Student: The target is Stage 0 sporulation protein from Chloroflexota.

Target sequence: MSTIIGVRFKPNDRVHYFDSAGISLSAGDRVVVETEDGPREGRVAIAPGQVAHSDLKGPLSPALKRIEPDVD

Starting binder: SKQEEEDDELLWKLMDIFWEILWALKDAVVDEVLKEYGDIYTRKEAEDMYQKIAEVPTYLIGLAILNAIKAAQ

The two are predicted to dock like this:
Amino acid sequence: MSTIIGVRFKPNDRVHYFDSAGISLSAGDRVVVETEDGPREGRVAIAPGQVAHSDLKGPLSPALKRIEPDVD
Amino acid sequence: SKQEEEDDELLWKLMDIFWEILWALKDAVVDEVLKEYGDIYTRKEAEDMYQKIAEVPTYLIGLAILNAIKAAQ
């Protein structure tokens, strides 16, 4: 099933909602999402399955890619 | 600065931790709210309000902890 994620672009920003678009995403992941101003990087704040859907309407913009974390 | 990057990363991690706590508590809180306001709000509406309100404490709590650590330096 399609899942919805919440993304913050800055710590003091509100959560914005996106379609995970089949990309495997977890809380804390860095993600690039499509916005009306073009692609933008944020962090997953609300994981798939943690979204109440009652007031989300219309098509959601998609996540574009997960950014790999640095490895030691 | 390197310290600012480390502070920002800690803040993000604290926010994730507190969100997981608030998500785990959602059903219990919504149950209690609906005991008093179930004639006004559906469960879906209460859950939606809970989720929107919960994002505020995660930032405020994370920031408060970070600021306390910095003040102790």

Tutor: Every structure and outcome here is a computed prediction, not a laboratory measurement.

Student: Give me a call on D16P with E20F in the binder: keep, cut, or indifferent?

Tutor: Cut; predicted binding worsens, so the starting binder remains our template, the best design so far. Its Asp16 grazes target Ala27, Gly28 and Val44, and its Glu20 hydrogen-bonds to target Gln50. The candidate cannot be placed reliably. Proline may disrupt the first helix, and phenylalanine cannot make that bond, but either change could be responsible.

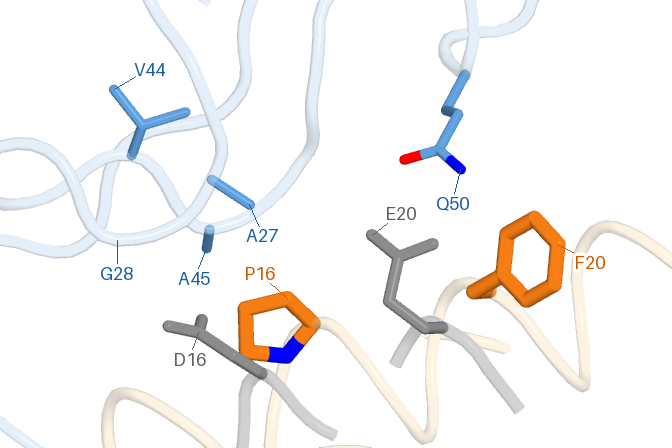
D16P and E20F near target Ala27, Gly28 and Gln50, with old side chains gray, new ones orange and target residues blue. Here and below, any dashes link polar atoms that lie close in one sampled model; some don't hold up in repeat predictions, and the text doesn't count them.

Student: Suppose someone swaps in D48Y. Is that an upgrade for binding?

Tutor: No, more of a predicted wash. On the binder's second helix, Asp48 sits near the similarly negative target Asp55. Tyrosine instead rests against Asp55 and target His53. Losses elsewhere, including binder Lys52's salt bridge to Asp55, may offset that relief.

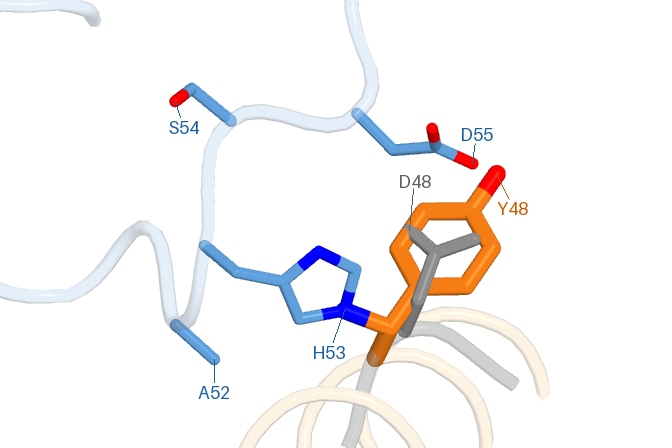
D48Y beside target His53 and Asp55.

Student: Would W19S likely compromise the binder's hold?

Tutor: Yes, severely, according to the prediction. Binder Trp19 lies against target Ile46 and hydrogen-bonds to target Gln50; with serine, no dependable binding arrangement emerges. Serine is probably too small to replace a ring offering both a broad hydrophobic face and a hydrogen-bond donor.

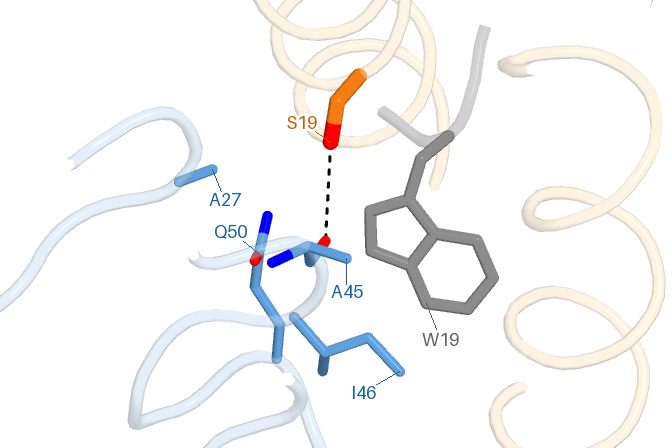
W19S near target Ile46 and Gln50.

Student: Keep, cut, or indifferent on K44L with D48L?

Tutor: Cut; modelled binding weakens. The pair removes binder Asp48's repulsion but also replaces binder Lys44, which touches target Ser54. The candidate's placement is uncertain, so contacts cannot tell us which leucine hurts.

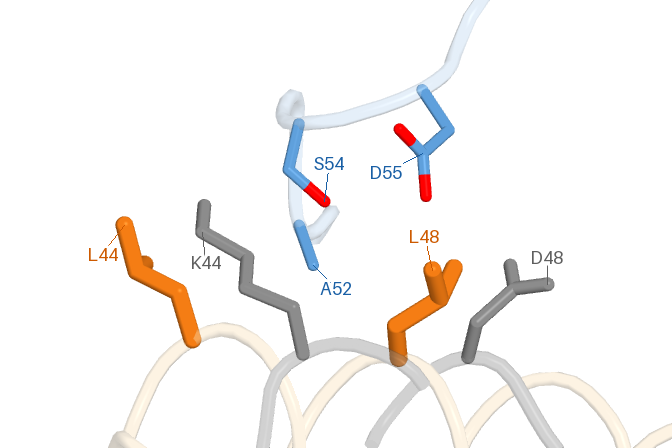
K44L and D48L near target Ser54 and Asp55.

Student: Would E9V with E55D be an upgrade?

Tutor: No, a large predicted downgrade, with no trustworthy complex. In the template, binder Glu9 forms a salt bridge with target Arg43, while binder Glu55 contacts target Val15 and has a backbone hydrogen bond with target Arg8. Valine loses the charge and aspartate shortens the reach; either could matter.

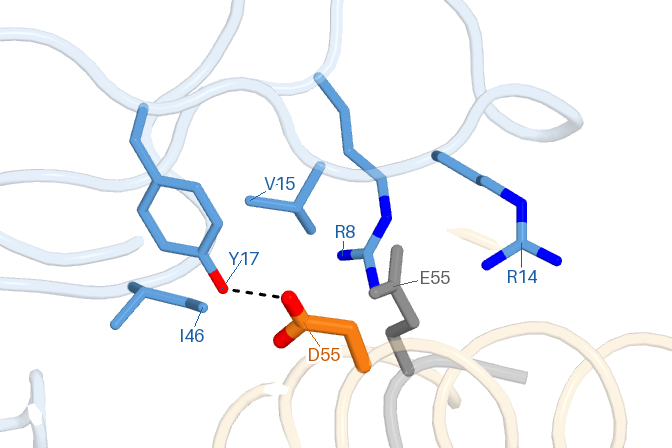
E55D near target Arg8 and Val15.

Student: Would E55L compromise the hold?

Tutor: Unlikely; the computed hold stays about the same. Binder Leu55 retains the backbone bond with target Arg8 and the Val15 contact, and reaches target Ile46, though binder Lys52 loses its salt bridge. Position 55 apparently needs no charge, and reaching these nonpolar neighbors may count for more.

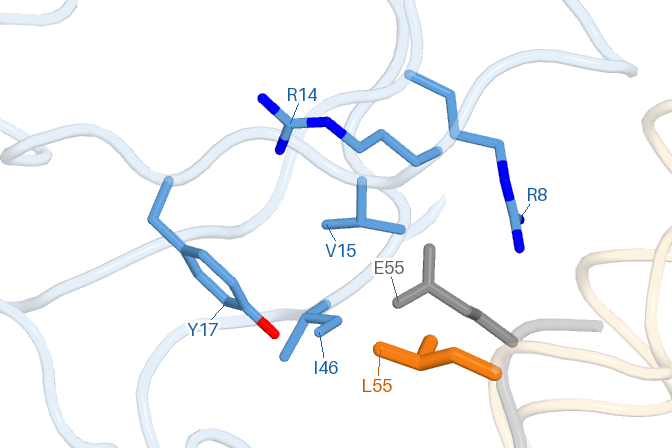
E55L among target Arg8, Val15 and Ile46.

Student: What is your call on D16E with D48Y?

Tutor: Indifferent; predicted binding is flat. Binder Glu16 meets target Ala27 more fully than aspartate does, and binder Tyr48 replaces repulsion with a hydrogen bond to target Asp55. Perhaps cancelling this, the binder loses Lys52's salt bridge and Gln51's bond to the target Gln50 backbone.

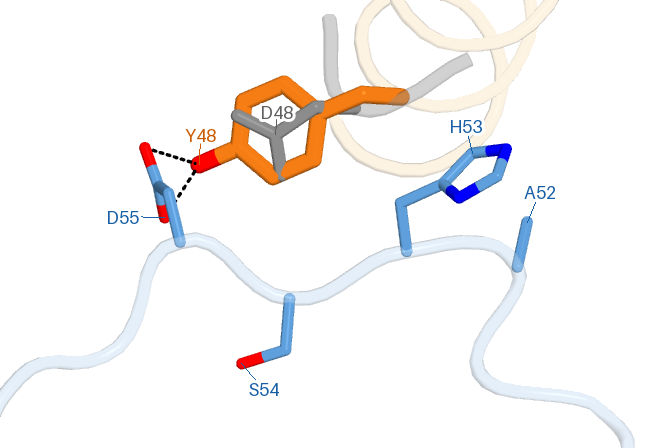
D48Y alongside target Ser54 and Asp55.

Student: Suppose W19K and E20P go in. An upgrade?

Tutor: No, a steep downgrade in expected binding, without a reliable placement. Both original residues hydrogen-bond to target Gln50. Lysine probably cannot cover target Ile46 as tryptophan does, and proline may distort the helix, though their effects are not separated.

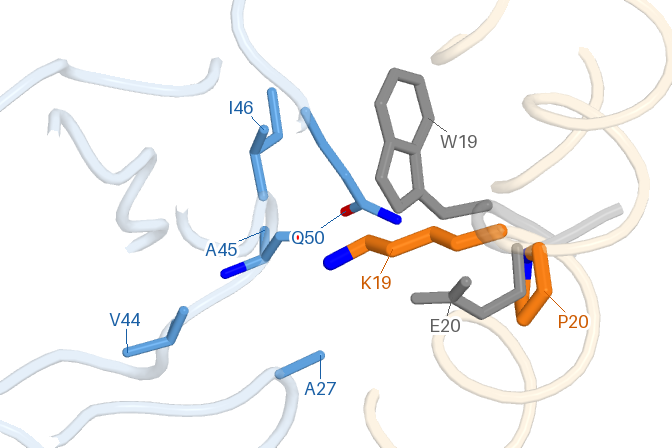
W19K and E20P laid onto the template's pose, near target Ile46 and Gln50.

Student: Would D8E with D16T loosen the hold?

Tutor: Unlikely; it is predicted to tighten, and this becomes the template. Binder Glu8 reaches target Pro11, whereas Asp8 has no consistent partner. Binder Thr16 settles against target Ala27 and Gly28, which aspartate only brushes. Binder Trp19 also gains a bond to the target Ala45 backbone. Closer packing plausibly outweighs losing the Lys52 bridge and the bond from binder Gln51 to target Gln50, but neither change earns sole credit.

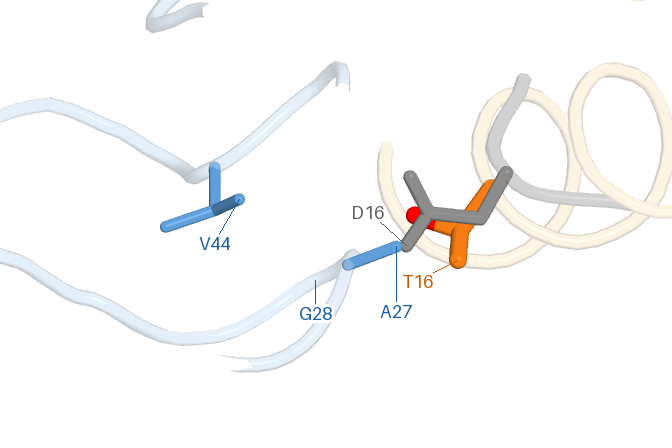
D16T beside target Ala27, Gly28 and Val44.

Student: Keep, cut, or indifferent on E8D with T16I?

Tutor: Cut; computed binding worsens. Binder Asp8 gives up target Pro11, and binder Trp19 loses its new backbone bond, although the Gln51 and Lys52 interactions return. Binder Ile16 still contacts target Ala27 and Gly28, so merely touching them seems insufficient.

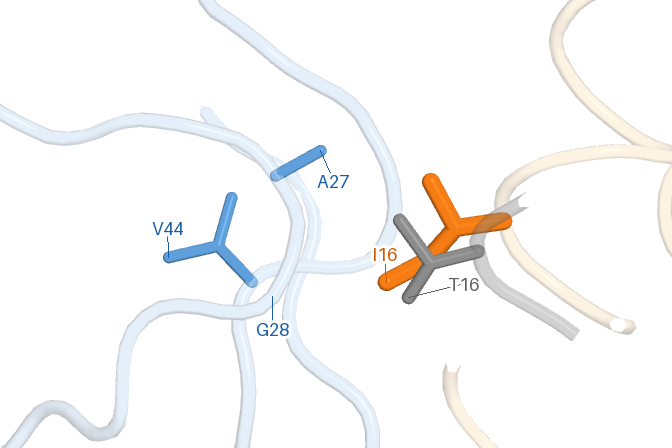
T16I beside target Ala27, Gly28 and Val44.

Student: Is K26M an upgrade?

Tutor: No, a wash in the prediction. Neither lysine nor methionine at this first-helix position consistently reaches the target, which probably explains the indifference.

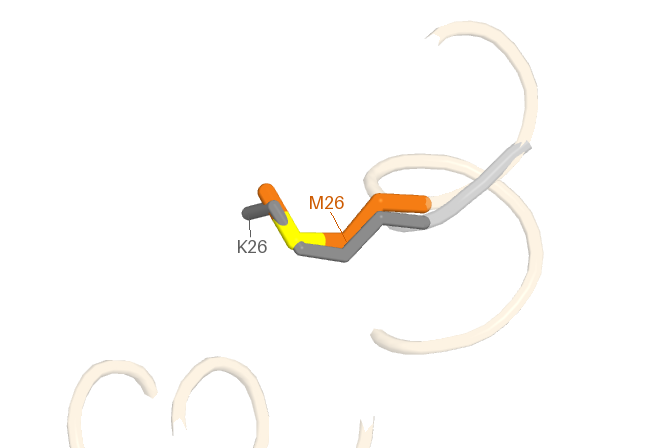
K26M, with no target residue close enough to draw.

Student: Would K52I compromise the hold?

Tutor: Unlikely; the modelled hold is about level. In this template, binder Lys52 leans on target His53. Isoleucine keeps no lasting contact, suggesting that this interaction is dispensable.

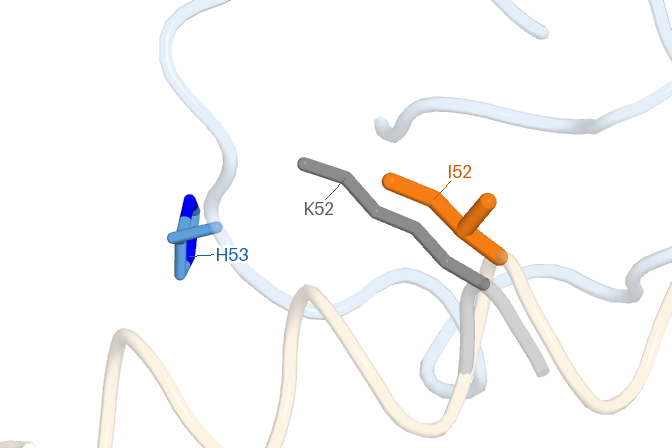
K52I near target His53.

Student: Give me a call on D48F.

Tutor: Indifferent; expected binding is flat. Binder Asp48 now only skims the target loop from Ala52 to Ser54. Phenylalanine sits more firmly against Ala52 and Ser54, but covering this loop apparently adds little by itself.

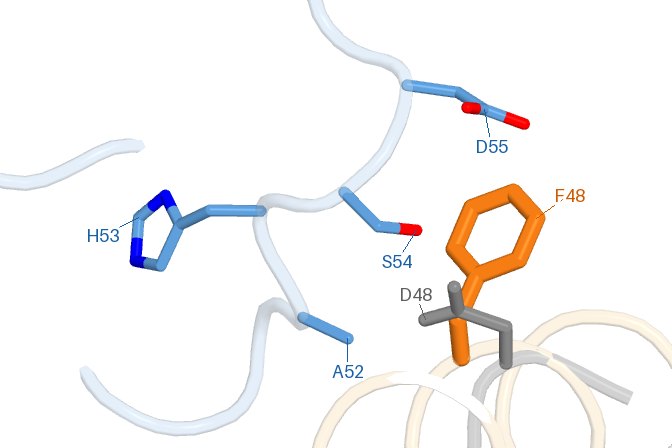
D48F along target Ala52 to Asp55.

Student: Suppose someone combines K44N and D48H. An upgrade?

Tutor: No, a predicted wash. Binder position 44 trades a faint touch on target Ser54 for contact with target His53, while binder His48 stays marginal, like aspartate. This edge seems tolerant of polar replacements.

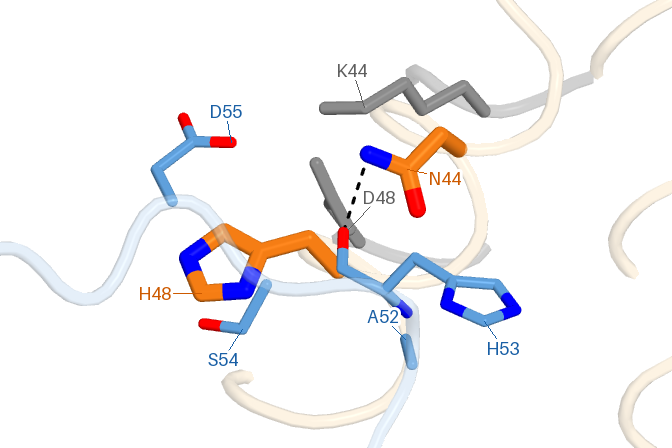
K44N and D48H near target Ala52, His53 and Ser54.

Student: Would W23T weaken the hold?

Tutor: Yes, that is the prediction. Binder Trp23, on the first helix, rests against target Gln50, which threonine scarcely reaches. A large ring probably helps span that gap.

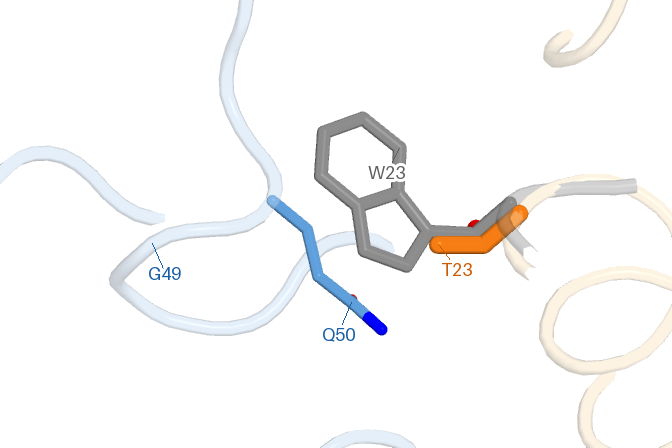
W23T near target Gly49 and Gln50.

Student: Keep, cut, or indifferent on W23Y with D48Y?

Tutor: Keep; predicted binding improves, and both enter the template. Binder Tyr23 preserves the contact with target Gln50 and adds a hydrogen bond to the target Gly49 backbone. Binder Tyr48 engages target His53 more fully, while binder Gln51 loses contact with target Val51. The earlier neutral D48Y hints that Tyr23 matters, but that comparison uses a different template.

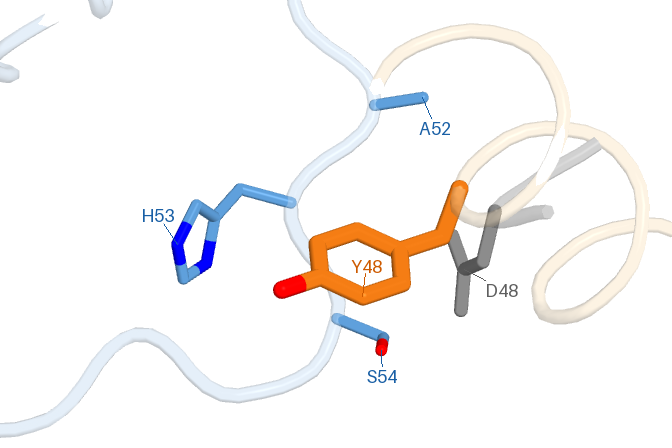
D48Y beside target Ala52, His53 and Ser54.

Student: Would M15E with Q51H be an upgrade?

Tutor: No, computed binding is much the same. Binder Met15 lies against target Arg8 and Pro11; glutamate substitutes a salt bridge to Arg8. Binder His51 keeps glutamine's contacts with target Tyr17, Ile46 and Ala52, adding Val51 and His53. Binder Thr16 and Glu55 lose some packing, however, so gains and losses may balance.

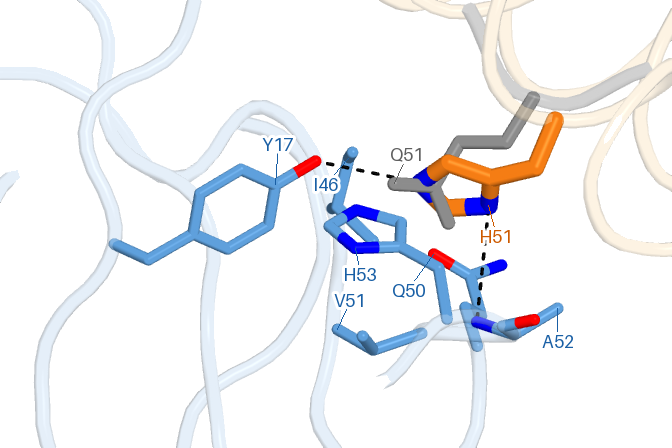
Q51H among target Tyr17, Ile46, Ala52 and His53.

Student: Would M15F compromise the hold?

Tutor: Yes, the modelled hold weakens greatly. Binder Phe15 retains target Pro11 but loses Arg8, and binder Thr16 slips off target Gly28. Methionine and glutamate both engage Arg8, so the rigid ring may fit poorly where a flexible chain can meet that arginine.

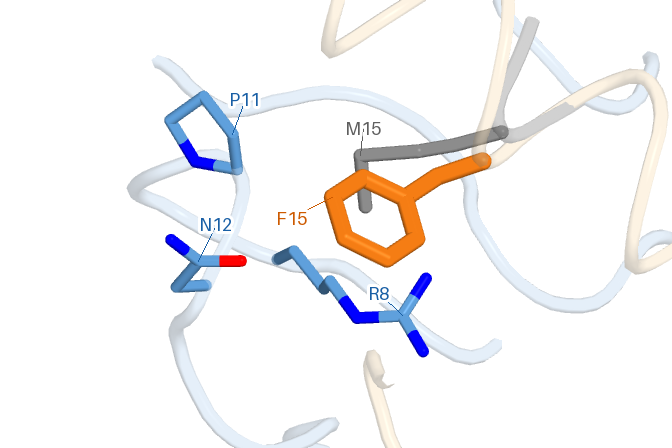
M15F near target Arg8, Pro11 and Asn12.

Student: What is your call on F18V?

Tutor: Keep; predicted binding improves greatly, making this the template. Neither residue at this first-helix position steadily touches the target, and binder Glu55 loses contact with target Ile46, so the contacts do not explain the gain. A smaller side chain might let the binder's helices settle differently, but that is conjecture.

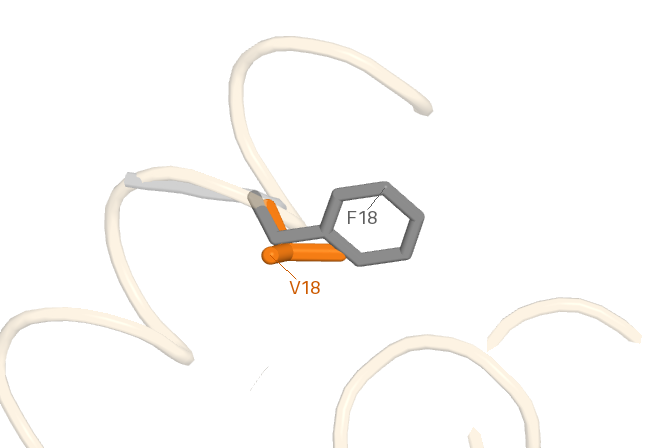
F18V, with no target residue near enough to show.

Student: Which candidate ranks best overall?

Tutor: The one carrying D8E, D16T, F18V, W23Y and D48Y. Its interface is modelled with confidence, and its predicted binding is far better than the starting binder's.

Its sequence: SKQEEEDEELLWKLMTIVWEILYALKDAVVDEVLKEYGDIYTRKEAEYMYQKIAEVPTYLIGLAILNAIKAAQ

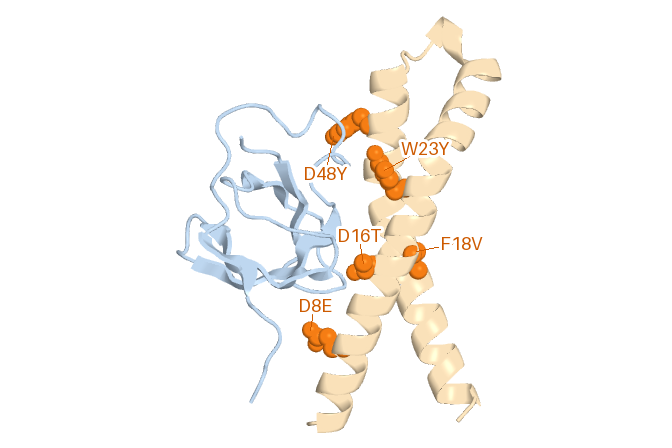
The whole final complex, with the target pale blue, the binder pale orange and side chains that differ from the start as orange spheres.

Student: So what does this target want from a binder?

Tutor: The predictions favor a first helix that fits closely against the target's loops. That means tryptophan at binder position 19 for target Ile46 and Gln50, an aromatic ring at 23 for Gln50, and a flexible chain at 15 that reaches target Arg8. They favor binder Glu8 and Thr16 as a pair, meeting target Pro11 and Ala27, and tyrosines at 23 and 48 together. Away from the contacts, they strongly prefer valine to phenylalanine at 18.

The best candidate also pairs binder Glu9 with target Arg43, binder Glu20 with target Gln50, and binder Gln51 with target Tyr17 and Ala52, though none is changed alone. Binder Leu11, Trp12 and Tyr59 surround target Pro11 and are never varied. Position 55 accepts glutamate or leucine, while single changes at 26, 48 and 52 make little difference.

The predictions disfavor small residues at 19 or 23 and phenylalanine at 15. They also disfavor the pairs containing a first-helix proline, as well as K44L with D48L, E9V with E55D, and E8D with T16I, without showing which member of each pair is to blame.